# Refining an antibody against L-rhamnose mutarotase

The starting design is an antibody Fv that sits across helices, strands and loops of L-rhamnose mutarotase from *Mannheimia succiniciproducens*. All structures and shifts in binding here come from prediction, not experiment.

Target: MIRKGFVMQVNPDCHAEYKKRHDEIFPELVEELKSHGAHHYSIFLDKQRNLLFGYVEIENEQRWNDVAKTAACRKWWAFMRDVMPSNPDNSPVSQELEQVFYLD

Starting design: VH: QVQLVQSGAEVKKPGASVKVSCKASGYTSTDYIMNWVRQAPRQGLEWMGMIGRYGDITRYAQKFKDRVTMTRDTSTSTVYMELSSLRSEDTAVYYCAREDNTIKGGGAFAYWGQGTLVTVSS VL: DIVMTQTPLSLSVTPGQPASISCRSSESIENIQGNYLLYWYLHKPGQPPQLLIYLASKRFSGVPDRFSGSGSGTDFTLKISRVEAEDVGVYYCMQSFQTLTTFGGGTKVEIK

Structure prediction before any mutation:
């Protein structure tokens, strides 16, 4: 398992809407994430700074990167664009984080 | 070619409402948010707010929050900005504005409508 | 709201001479990728605003290379290396951090 940490942003007035949309996540996206080898996917909100901290365990980098090419992920990104800072292709503005500690 | 065509000039009395339209062509209008910016005579540019791709998300500048409503008709590729309880200081040119799809990171208003003059006078 | 303060309010410039316009933000406008969400526009009478510079320092397509942007932190600058008659108008900085957009007050550039 490869462990990935990343940070994204959420619009200041969209904290509740961000959570609501994830509570109602598209079933087809869940299927694509699982079939591409994603596990233990969590997103944490810093309300004060409007930051989202993601953590996911993946089986393979290439399969993880291939999620972005799926229709389900592109539909999800388009749906989420209005609640978070996003690139022109609707992907979230994000930054990968360096793992500096792990305890098994 | 991206084009934003706005409705024509309007003259209104204080206390009335105005609804300005912005019709998009040359791109799929549900792919982008729309912003509204105004300029009163001898004043600077002032952002009024934005409407999301499907019209379910709006964000308004605090100054206009109680008086502005933005709506979207995706079937006609048209966005509307309605300003109520008009005052003489609302006399301005009103612009719709959209981001450029080639700019990474977003936020740049590269495409603008021609502007709509709204005059508020008794 | 993030307040954008421009100086000077106006410039009178001899053709061919440089011009410099400053913009200061009241708060950080740097996103999580380290990009400054700062933009420069030129507004000529009778026309919509024109985008000149995006992300503090990048020229928009078709903008002459005599225009340059720079800055970091909260302090940003637009420079015109040689002012031409077509450069007359009002220049605005704008920030779009966290999708709450605000403009600077504008700087009028004239030929003397």
């Amino acid at each position: 398992m490869i462990r990935k940490g990343f940070v994204m942003q959420v619009n200041p007035d969209c904290h509740a809407e961000y959570k609501k949309r994830h509570d109602e996540i598209f079933p087809e996206l869940v299927e694509e994430l699982k079939s591409h080898g994603a596990h233990h996917y969590s997103i944490f909100l810093d309300k004060q700074r409007n930051l989202l901290f993601g953590y996911v365990e993946i089986e393979n980098e290439q399969r993880w990167n291939d999620v972005a090419k799926t229709a389900a992920c592109r539909k999800w990104w388009a749906f989420m664009r209005d609640v978070m800072p996003s690139n022109p292709d609707n992907s979230p503005v994000s930054q990968e984080l360096e793992q500096v500690f792990y305890l098994d | 070619q991206v084009q934003l065509v706005q409705s024509g000039a309007e003259v209104k009395k204080p206390g009335a409402s105005v609804k300005v339209s912005c019709k998009a062509s040359g791109y799929t209008s549900t792919d982008y948010i729309m912003n509204w910016v105004r300029q009163a005579p001898r004043q600077g540019l002032e952002w009024m707010g934005m409407i999301g791709r499907y019209g379910d998300i709006t964000r308004y500048a605090q100054k206009f929050k109680d008086r502005v409503t933005m709506t979207r008709d995706t079937s006609t590729s048209t966005v509307y900005m309605e300003l109520s309880s008009l005052r003489s200081e609302d006399t301005a040119v009103y612009y719709c504005a959209r981001e450029d799809n080639t700019i990474k990171g977003g936020g740049a208003f590269a495409y603008w409508g021609q502007g709509t003059l709204v005059t508020v006078s008794s | 709201d993030i307040v954008m303060t421009q100086t000077p309010l106006s410039l009178s410039v001899t053709p061919g001479q440089p011009a410099s316009i400053s913009c200061r933000s009241s708060e950080s406008i740097e996103n999580i990728q380290g990009n400054y969400l700062l933009y420069w526009y030129l507004h000529k009478p009778g026309q919509p605003p024109q985008l000149l510079i995006y992300l503090a320092s990048k020229r928009f397509s078709g903008v002459p290379d005599r225009f340059s942007g720079s800055g970091s932190g909260t302090d940003f600058t637009l420079k015109i290396s040689r002012v031409e008659a077509e450069d007359v108008g009002v220049y605005y900085c704008m920030q779009s951090f966290q999708t709450l957009t605000t403009f600077g007050g504008g700087t009028k550039v004239e030929i003397k």

Numbering runs sequentially along each chain. Antibody residues are labelled heavy or light, and all others belong to the target.

The heavy chain covers a charged patch, with CDR-H2 meeting Asp13, Arg21, Ala78, Arg81 and Asp82, and CDR-H3 also reaching Arg81. In the light chain, CDR-L1 rests on the segments around Gln9 and Val93, while CDR-L3 touches Pro12 and Asn50. Each round modifies the best design so far, called the reference, and is compared with it.

## Round 1: methionine in place of heavy Arg53, leucine in place of light Ile32

Heavy Arg53 (CDR-H2) lies against Ala78, Arg81 and Asp82, hydrogen-bonding to the Ala78 backbone and, through its own backbone, to Asp82. Light Ile32 (CDR-L1) nestles among Val7, Met8, Gln9, Val93 and Ser94.

The variant ranks far worse. It cannot be placed reliably on the target, and either lost polar bonding or altered packing could be responsible.

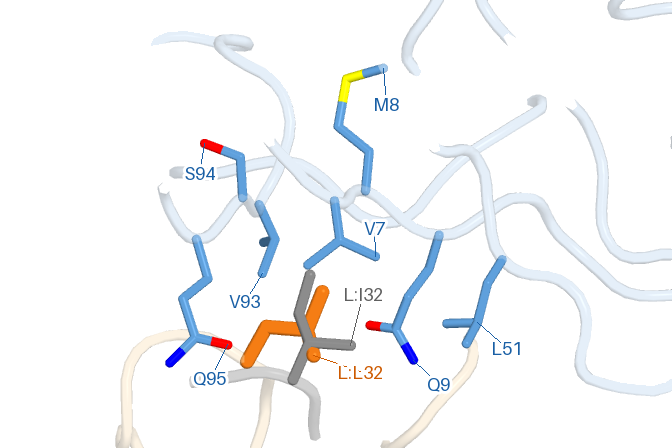
Leucine (orange) in place of light Ile32 (gray), with target residues including Val7, Gln9 and Val93 in blue. In every panel, a dashed line is a polar contact in that particular model; the text counts only contacts that most of the models share.

## Round 2: phenylalanine in place of heavy Ser29, aspartates in place of light Asn31 and light Gln98

Heavy Ser29 (CDR-H1) has no lasting contact, and light Asn31 (CDR-L1) grazes Gln9 and Val93. Light Gln98 (CDR-L3) touches Pro12 and hydrogen-bonds to Asn50.

Predicted binding is essentially unchanged. Light Asp98 keeps Pro12 but loses Asn50, perhaps offset by gains elsewhere, including a salt bridge from heavy Arg53 to Asp82.

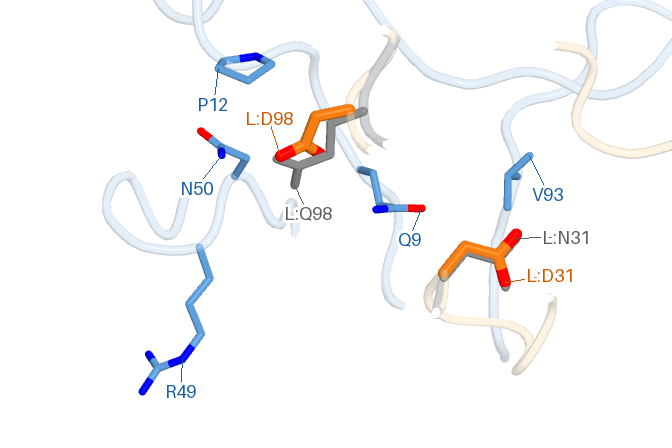
Aspartates in place of light Gln98 and light Asn31, with Gln9, Pro12, Asn50 and Val93.

## Round 3: leucine in place of light Gln98

The glutamine beside Pro12 and Asn50 now changes alone.

This design ranks better and becomes the reference. Leucine gives up the hydrogen bond but packs against Gln9 as well as Pro12 and Asn50, while light Thr99 gains a hydrogen bond to Asn11. Nonpolar packing around the proline ring seems worth more than the lost bond.

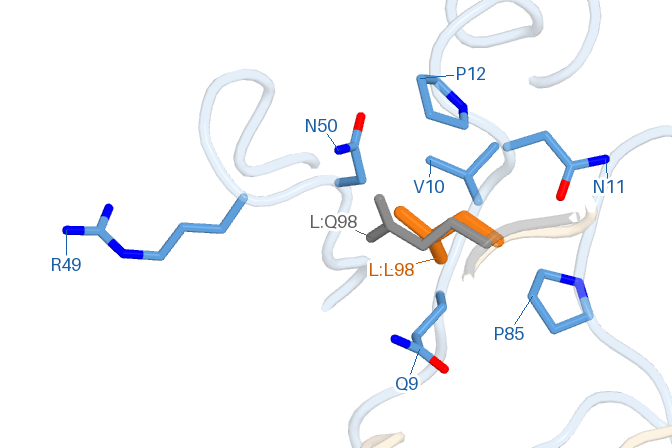
Leucine in place of light Gln98, with Gln9, Pro12 and Asn50.

## Round 4: valine in place of heavy Ile57, aspartates in place of heavy Gly107 and light Asn31

Heavy Ile57 (CDR-H2) contacts Glu17, Asp82 and Val83. Heavy Gly107 (CDR-H3) has no regular partner, and light Asn31 skims Gln9 and Val93.

The ranking hardly moves, so the reference stays. Valine reaches only Asp82, and neither aspartate adds a contact. New CDR-H3 contacts with Ser86 and Asn87 bring no net benefit.

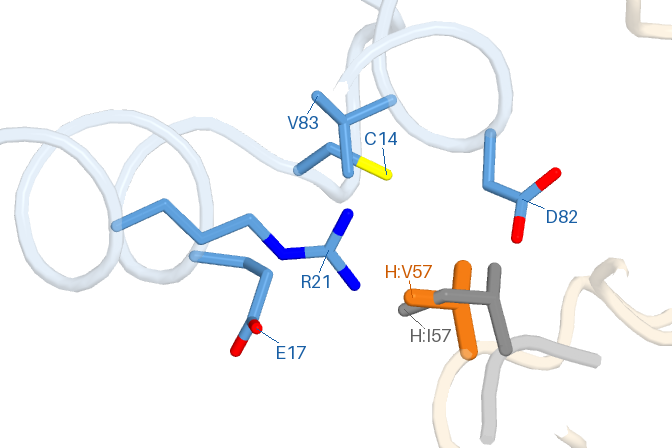
Valine in place of heavy Ile57, with Glu17, Asp82 and Val83.

## Round 5: aspartates in place of heavy Glu99 and light Asn31, lysine in place of heavy Ile103

In CDR-H3, heavy Glu99 forms a salt bridge with Arg81 and heavy Ile103 brushes Pro88. Light Asn31 just reaches Gln9 and Val93.

By the score, the variant is about level with the reference. The shorter heavy Asp99 loses its bridge, while heavy Arg53 gains one with Asp82. The original bridge appears dispensable or replaceable.

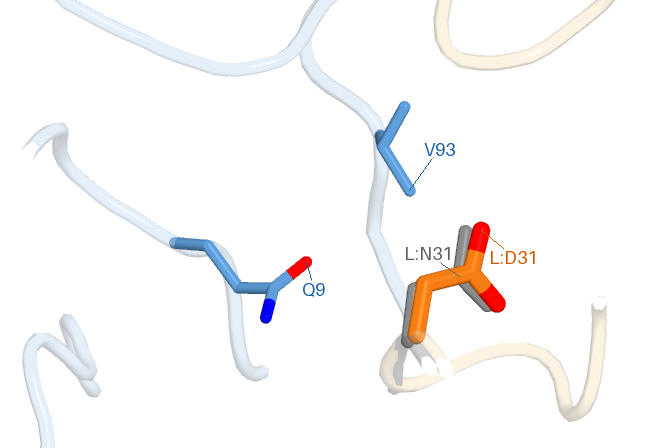
Aspartate in place of light Asn31, with Gln9 and Val93.

## Round 6: serine in place of heavy Asp56, valine in place of heavy Ile57, glutamine in place of light Leu98

Heavy Asp56 (CDR-H2) pairs with Arg21, close to the like-charged Asp82. Heavy Ile57 rests on Glu17, Asp82 and Val83, and light Leu98 on Gln9, Pro12 and Asn50.

Predicted binding is far weaker, and no trustworthy arrangement emerges. Removing a salt bridge while trimming packing on both chains may be too much at once.

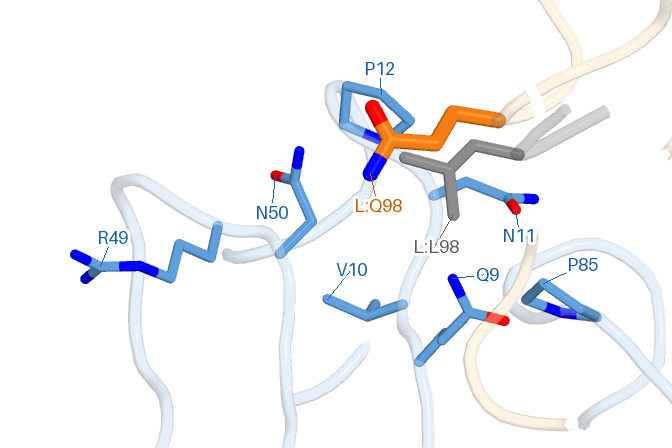
Glutamine in place of light Leu98, with Gln9, Pro12 and Asn50.

## Round 7: valine in place of heavy Ile57

This single change shortens the side chain that touches Glu17, Asp82 and Val83.

It ranks about the same, and isoleucine stays. Valine retains only Asp82, while heavy Tyr54 picks up Phe79 and heavy Asn101 picks up Pro88. Isoleucine's extra reach apparently matters little here, or is compensated.

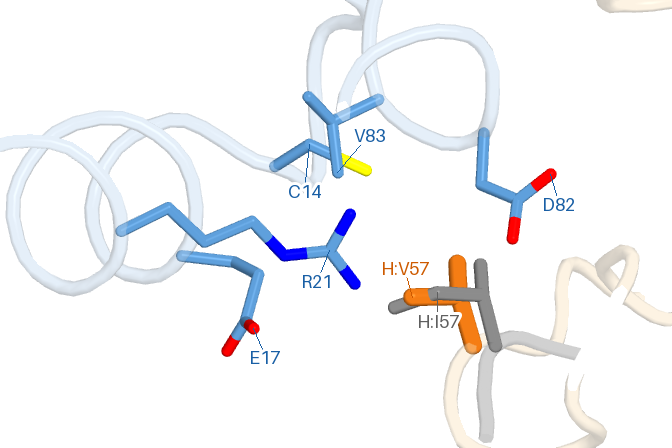
Valine in place of heavy Ile57, with Glu17, Asp82 and Val83.

## Round 8: arginines in place of heavy Ile33 and light Asn35, isoleucine in place of heavy Lys104

Heavy Ile33 (CDR-H1) grazes Asp82, heavy Lys104 (CDR-H3) skims Asn87 and Pro88, and light Asn35 (CDR-L1) lacks a stable contact.

The result is superior by the score, and all three changes carry forward. Heavy Arg33 settles against Asp82, though near the positive Arg81, and heavy Ile104 against Pro88. Light Arg35 remains unengaged, and heavy Glu99 loses its salt bridge. Charge matching at Asp82 and nonpolar cover for the proline may both help, but neither is isolated.

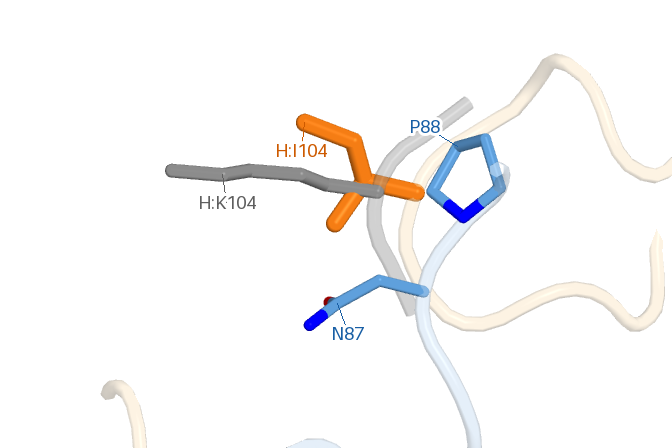
Isoleucine in place of heavy Lys104, with Asn87 and Pro88.

## Round 9: histidine in place of heavy Asn101, arginine in place of light Leu100

Heavy Asn101 (CDR-H3) hydrogen-bonds to Arg81, whereas light Leu100 (CDR-L3) has no consistent partner.

Predicted binding is slightly stronger, making this the reference. Histidine lies against Arg81 and the new arginine reaches Pro12. Either contact could supply the small gain.

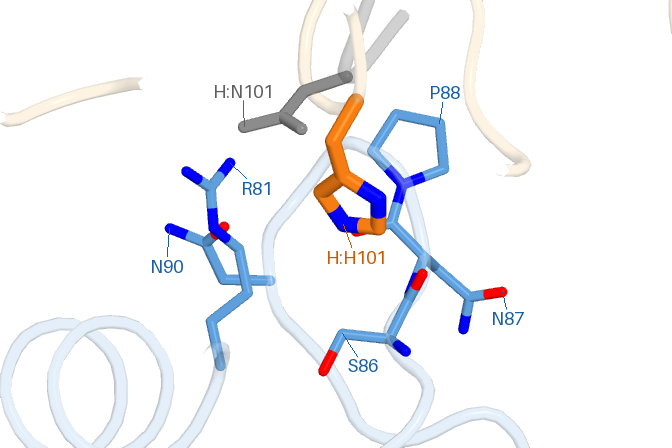
Histidine in place of heavy Asn101, with Arg81, Pro88 and Asn90.

## Round 10: valine in place of heavy Ile57, asparagine in place of heavy His101, glutamine in place of light Leu98

Heavy Ile57 now touches Asp82 and Val83, heavy His101 meets Arg81, and light Leu98 spans Gln9, Pro12, Asn50 and Pro85.

The combination ranks far worse. Both amides regain their hydrogen bonds, but glutamine misses Gln9 and Pro85, and valine misses Val83. Round 3 makes the loss of leucine a plausible contributor, though the changes may compound.

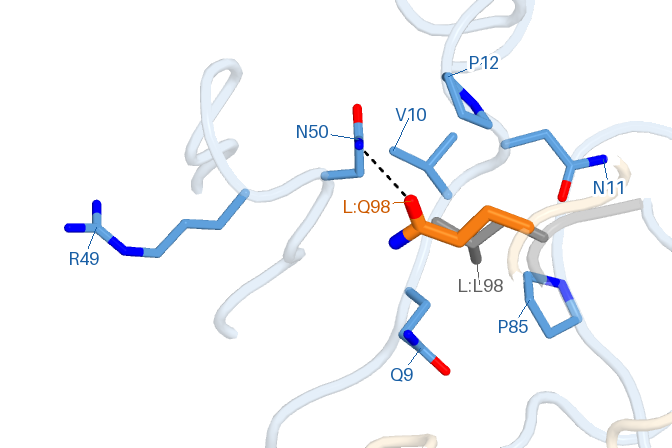
Glutamine in place of light Leu98, with Gln9, Pro12, Asn50 and Pro85.

## Round 11: arginine in place of heavy Gly52

Heavy Gly52 (CDR-H2) makes only glancing contact with Asp82.

The variant is far inferior by the score. Arginine forms a salt bridge with Asp13 and contacts Cys14 and Asp82, but heavy Arg33 loses the Asp82 salt bridge and Arg81 backbone hydrogen bond it makes in the reference. The bulky, positive newcomer probably displaces a more valuable arginine.

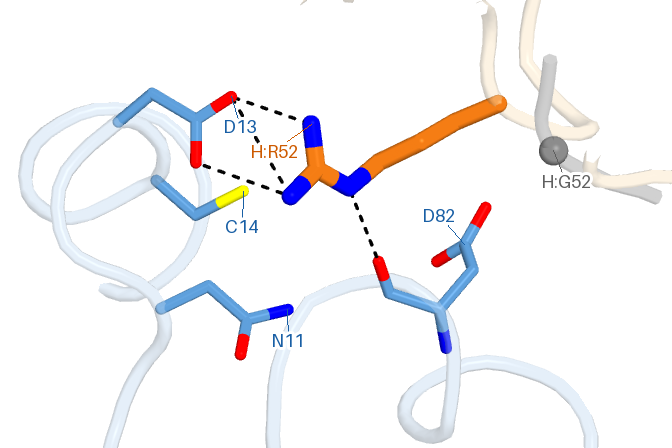
Arginine in place of heavy Gly52, with Asp13, Cys14 and Asp82.

## Round 12: asparagine in place of heavy His101

The histidine resting on Arg81 reverts by itself.

Predicted binding holds steady, and histidine is kept. Asparagine also packs against Arg81, suggesting that the ring is not essential and that this reversion alone does not explain round 10.

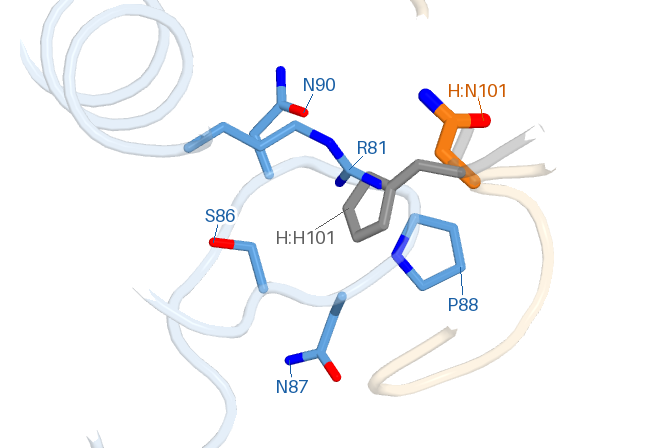
Asparagine in place of heavy His101, with Arg81, Pro88 and Asn90.

## Round 13: aspartate in place of light Asn31

Light Asn31 still sits at the rim, brushing Gln9 and Val93.

The change ranks better and joins the reference. Aspartate touches the same residues just as faintly, so local contacts do not explain the gain, though heavy His101 adds a hydrogen bond to Asn90. In rounds 2, 4 and 5, accompanying changes or the earlier background may have hidden any benefit.

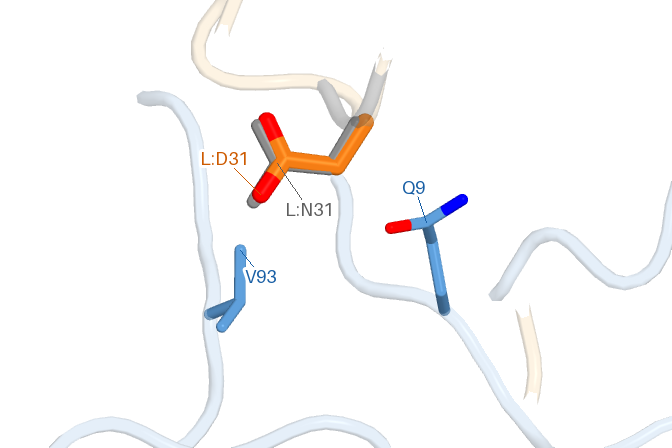
Aspartate in place of light Asn31, with Gln9 and Val93.

## Round 14: valine in place of heavy Ile57, lysine in place of heavy Thr102, proline in place of heavy Gly105

Heavy Ile57 contacts Cys14, Asp82 and Val83. In CDR-H3, heavy Thr102 grazes Pro88, and heavy Gly105 skims Ser86 through Pro88.

Predicted binding is much weaker. Valine keeps only Asp82, lysine stays peripheral and proline meets Pro88. Heavy Glu99 regains its salt bridge, but heavy Asp31 and heavy Arg33 lose hydrogen bonds to Arg81, and the latter loses its bridge to Asp82. Proline may stiffen the loop and shift the heavy chain, although no change is isolated.

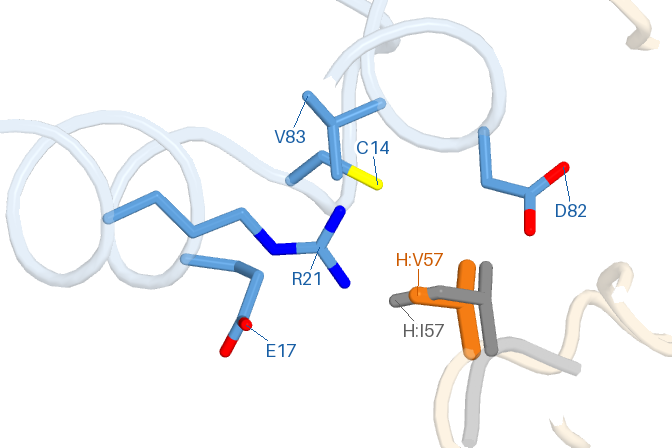
Valine in place of heavy Ile57, with Cys14, Asp82 and Val83.

## Round 15: glutamine in place of heavy Asp31

Heavy Asp31 (CDR-H1) hydrogen-bonds through its backbone to Arg81.

This variant ranks worse. Glutamine makes no lasting contact, heavy Arg53 slips off Arg81, and heavy His101 loses a hydrogen bond to the Asn87 backbone. The negative charge may have helped position the loops around Arg81.

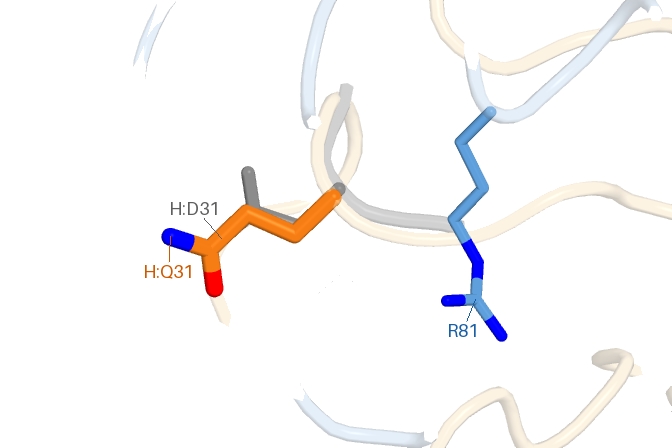
Glutamine in place of heavy Asp31, with Arg81.

## The resulting design

The best design comes from round 13 and ranks far better than the start, with a confidently predicted interface. Its heavy chain has acquired Arg33, His101 and Ile104, and its light chain Asp31, Arg35, Leu98 and Arg100.

Final design: VH: QVQLVQSGAEVKKPGASVKVSCKASGYTSTDYRMNWVRQAPRQGLEWMGMIGRYGDITRYAQKFKDRVTMTRDTSTSTVYMELSSLRSEDTAVYYCAREDHTIIGGGAFAYWGQGTLVTVSS VL: DIVMTQTPLSLSVTPGQPASISCRSSESIEDIQGRYLLYWYLHKPGQPPQLLIYLASKRFSGVPDRFSGSGSGTDFTLKISRVEAEDVGVYYCMQSFLTRTTFGGGTKVEIK

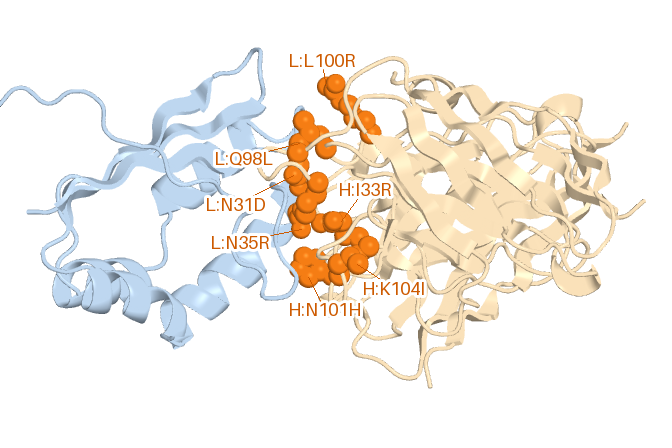
The final complex, with the target pale blue, the antibody pale orange and changed side chains as orange spheres.

## What this target wants

The predictions favor a polar network around Arg81 and Asp82, supplied by heavy Asp31, heavy Arg33 and heavy Arg53. Salt bridges flank it, from heavy Asp56 to Arg21 and from heavy Arg59 to Asp13, though neither is tested alone.

They also favor nonpolar packing, most clearly light Leu98 beside Pro12, with light Ile32 covering the patch around Val7 and Val93. Aspartate is preferred at light position 31 in the final background. As single changes, valine is tolerated at heavy position 57 and asparagine at heavy position 101.

The predictions argue against arginine at heavy position 52, glutamine at heavy position 31 or light position 98, and combinations that strip several contacts together. Even a new salt bridge can be a poor trade when it disturbs the network around Arg81 and Asp82.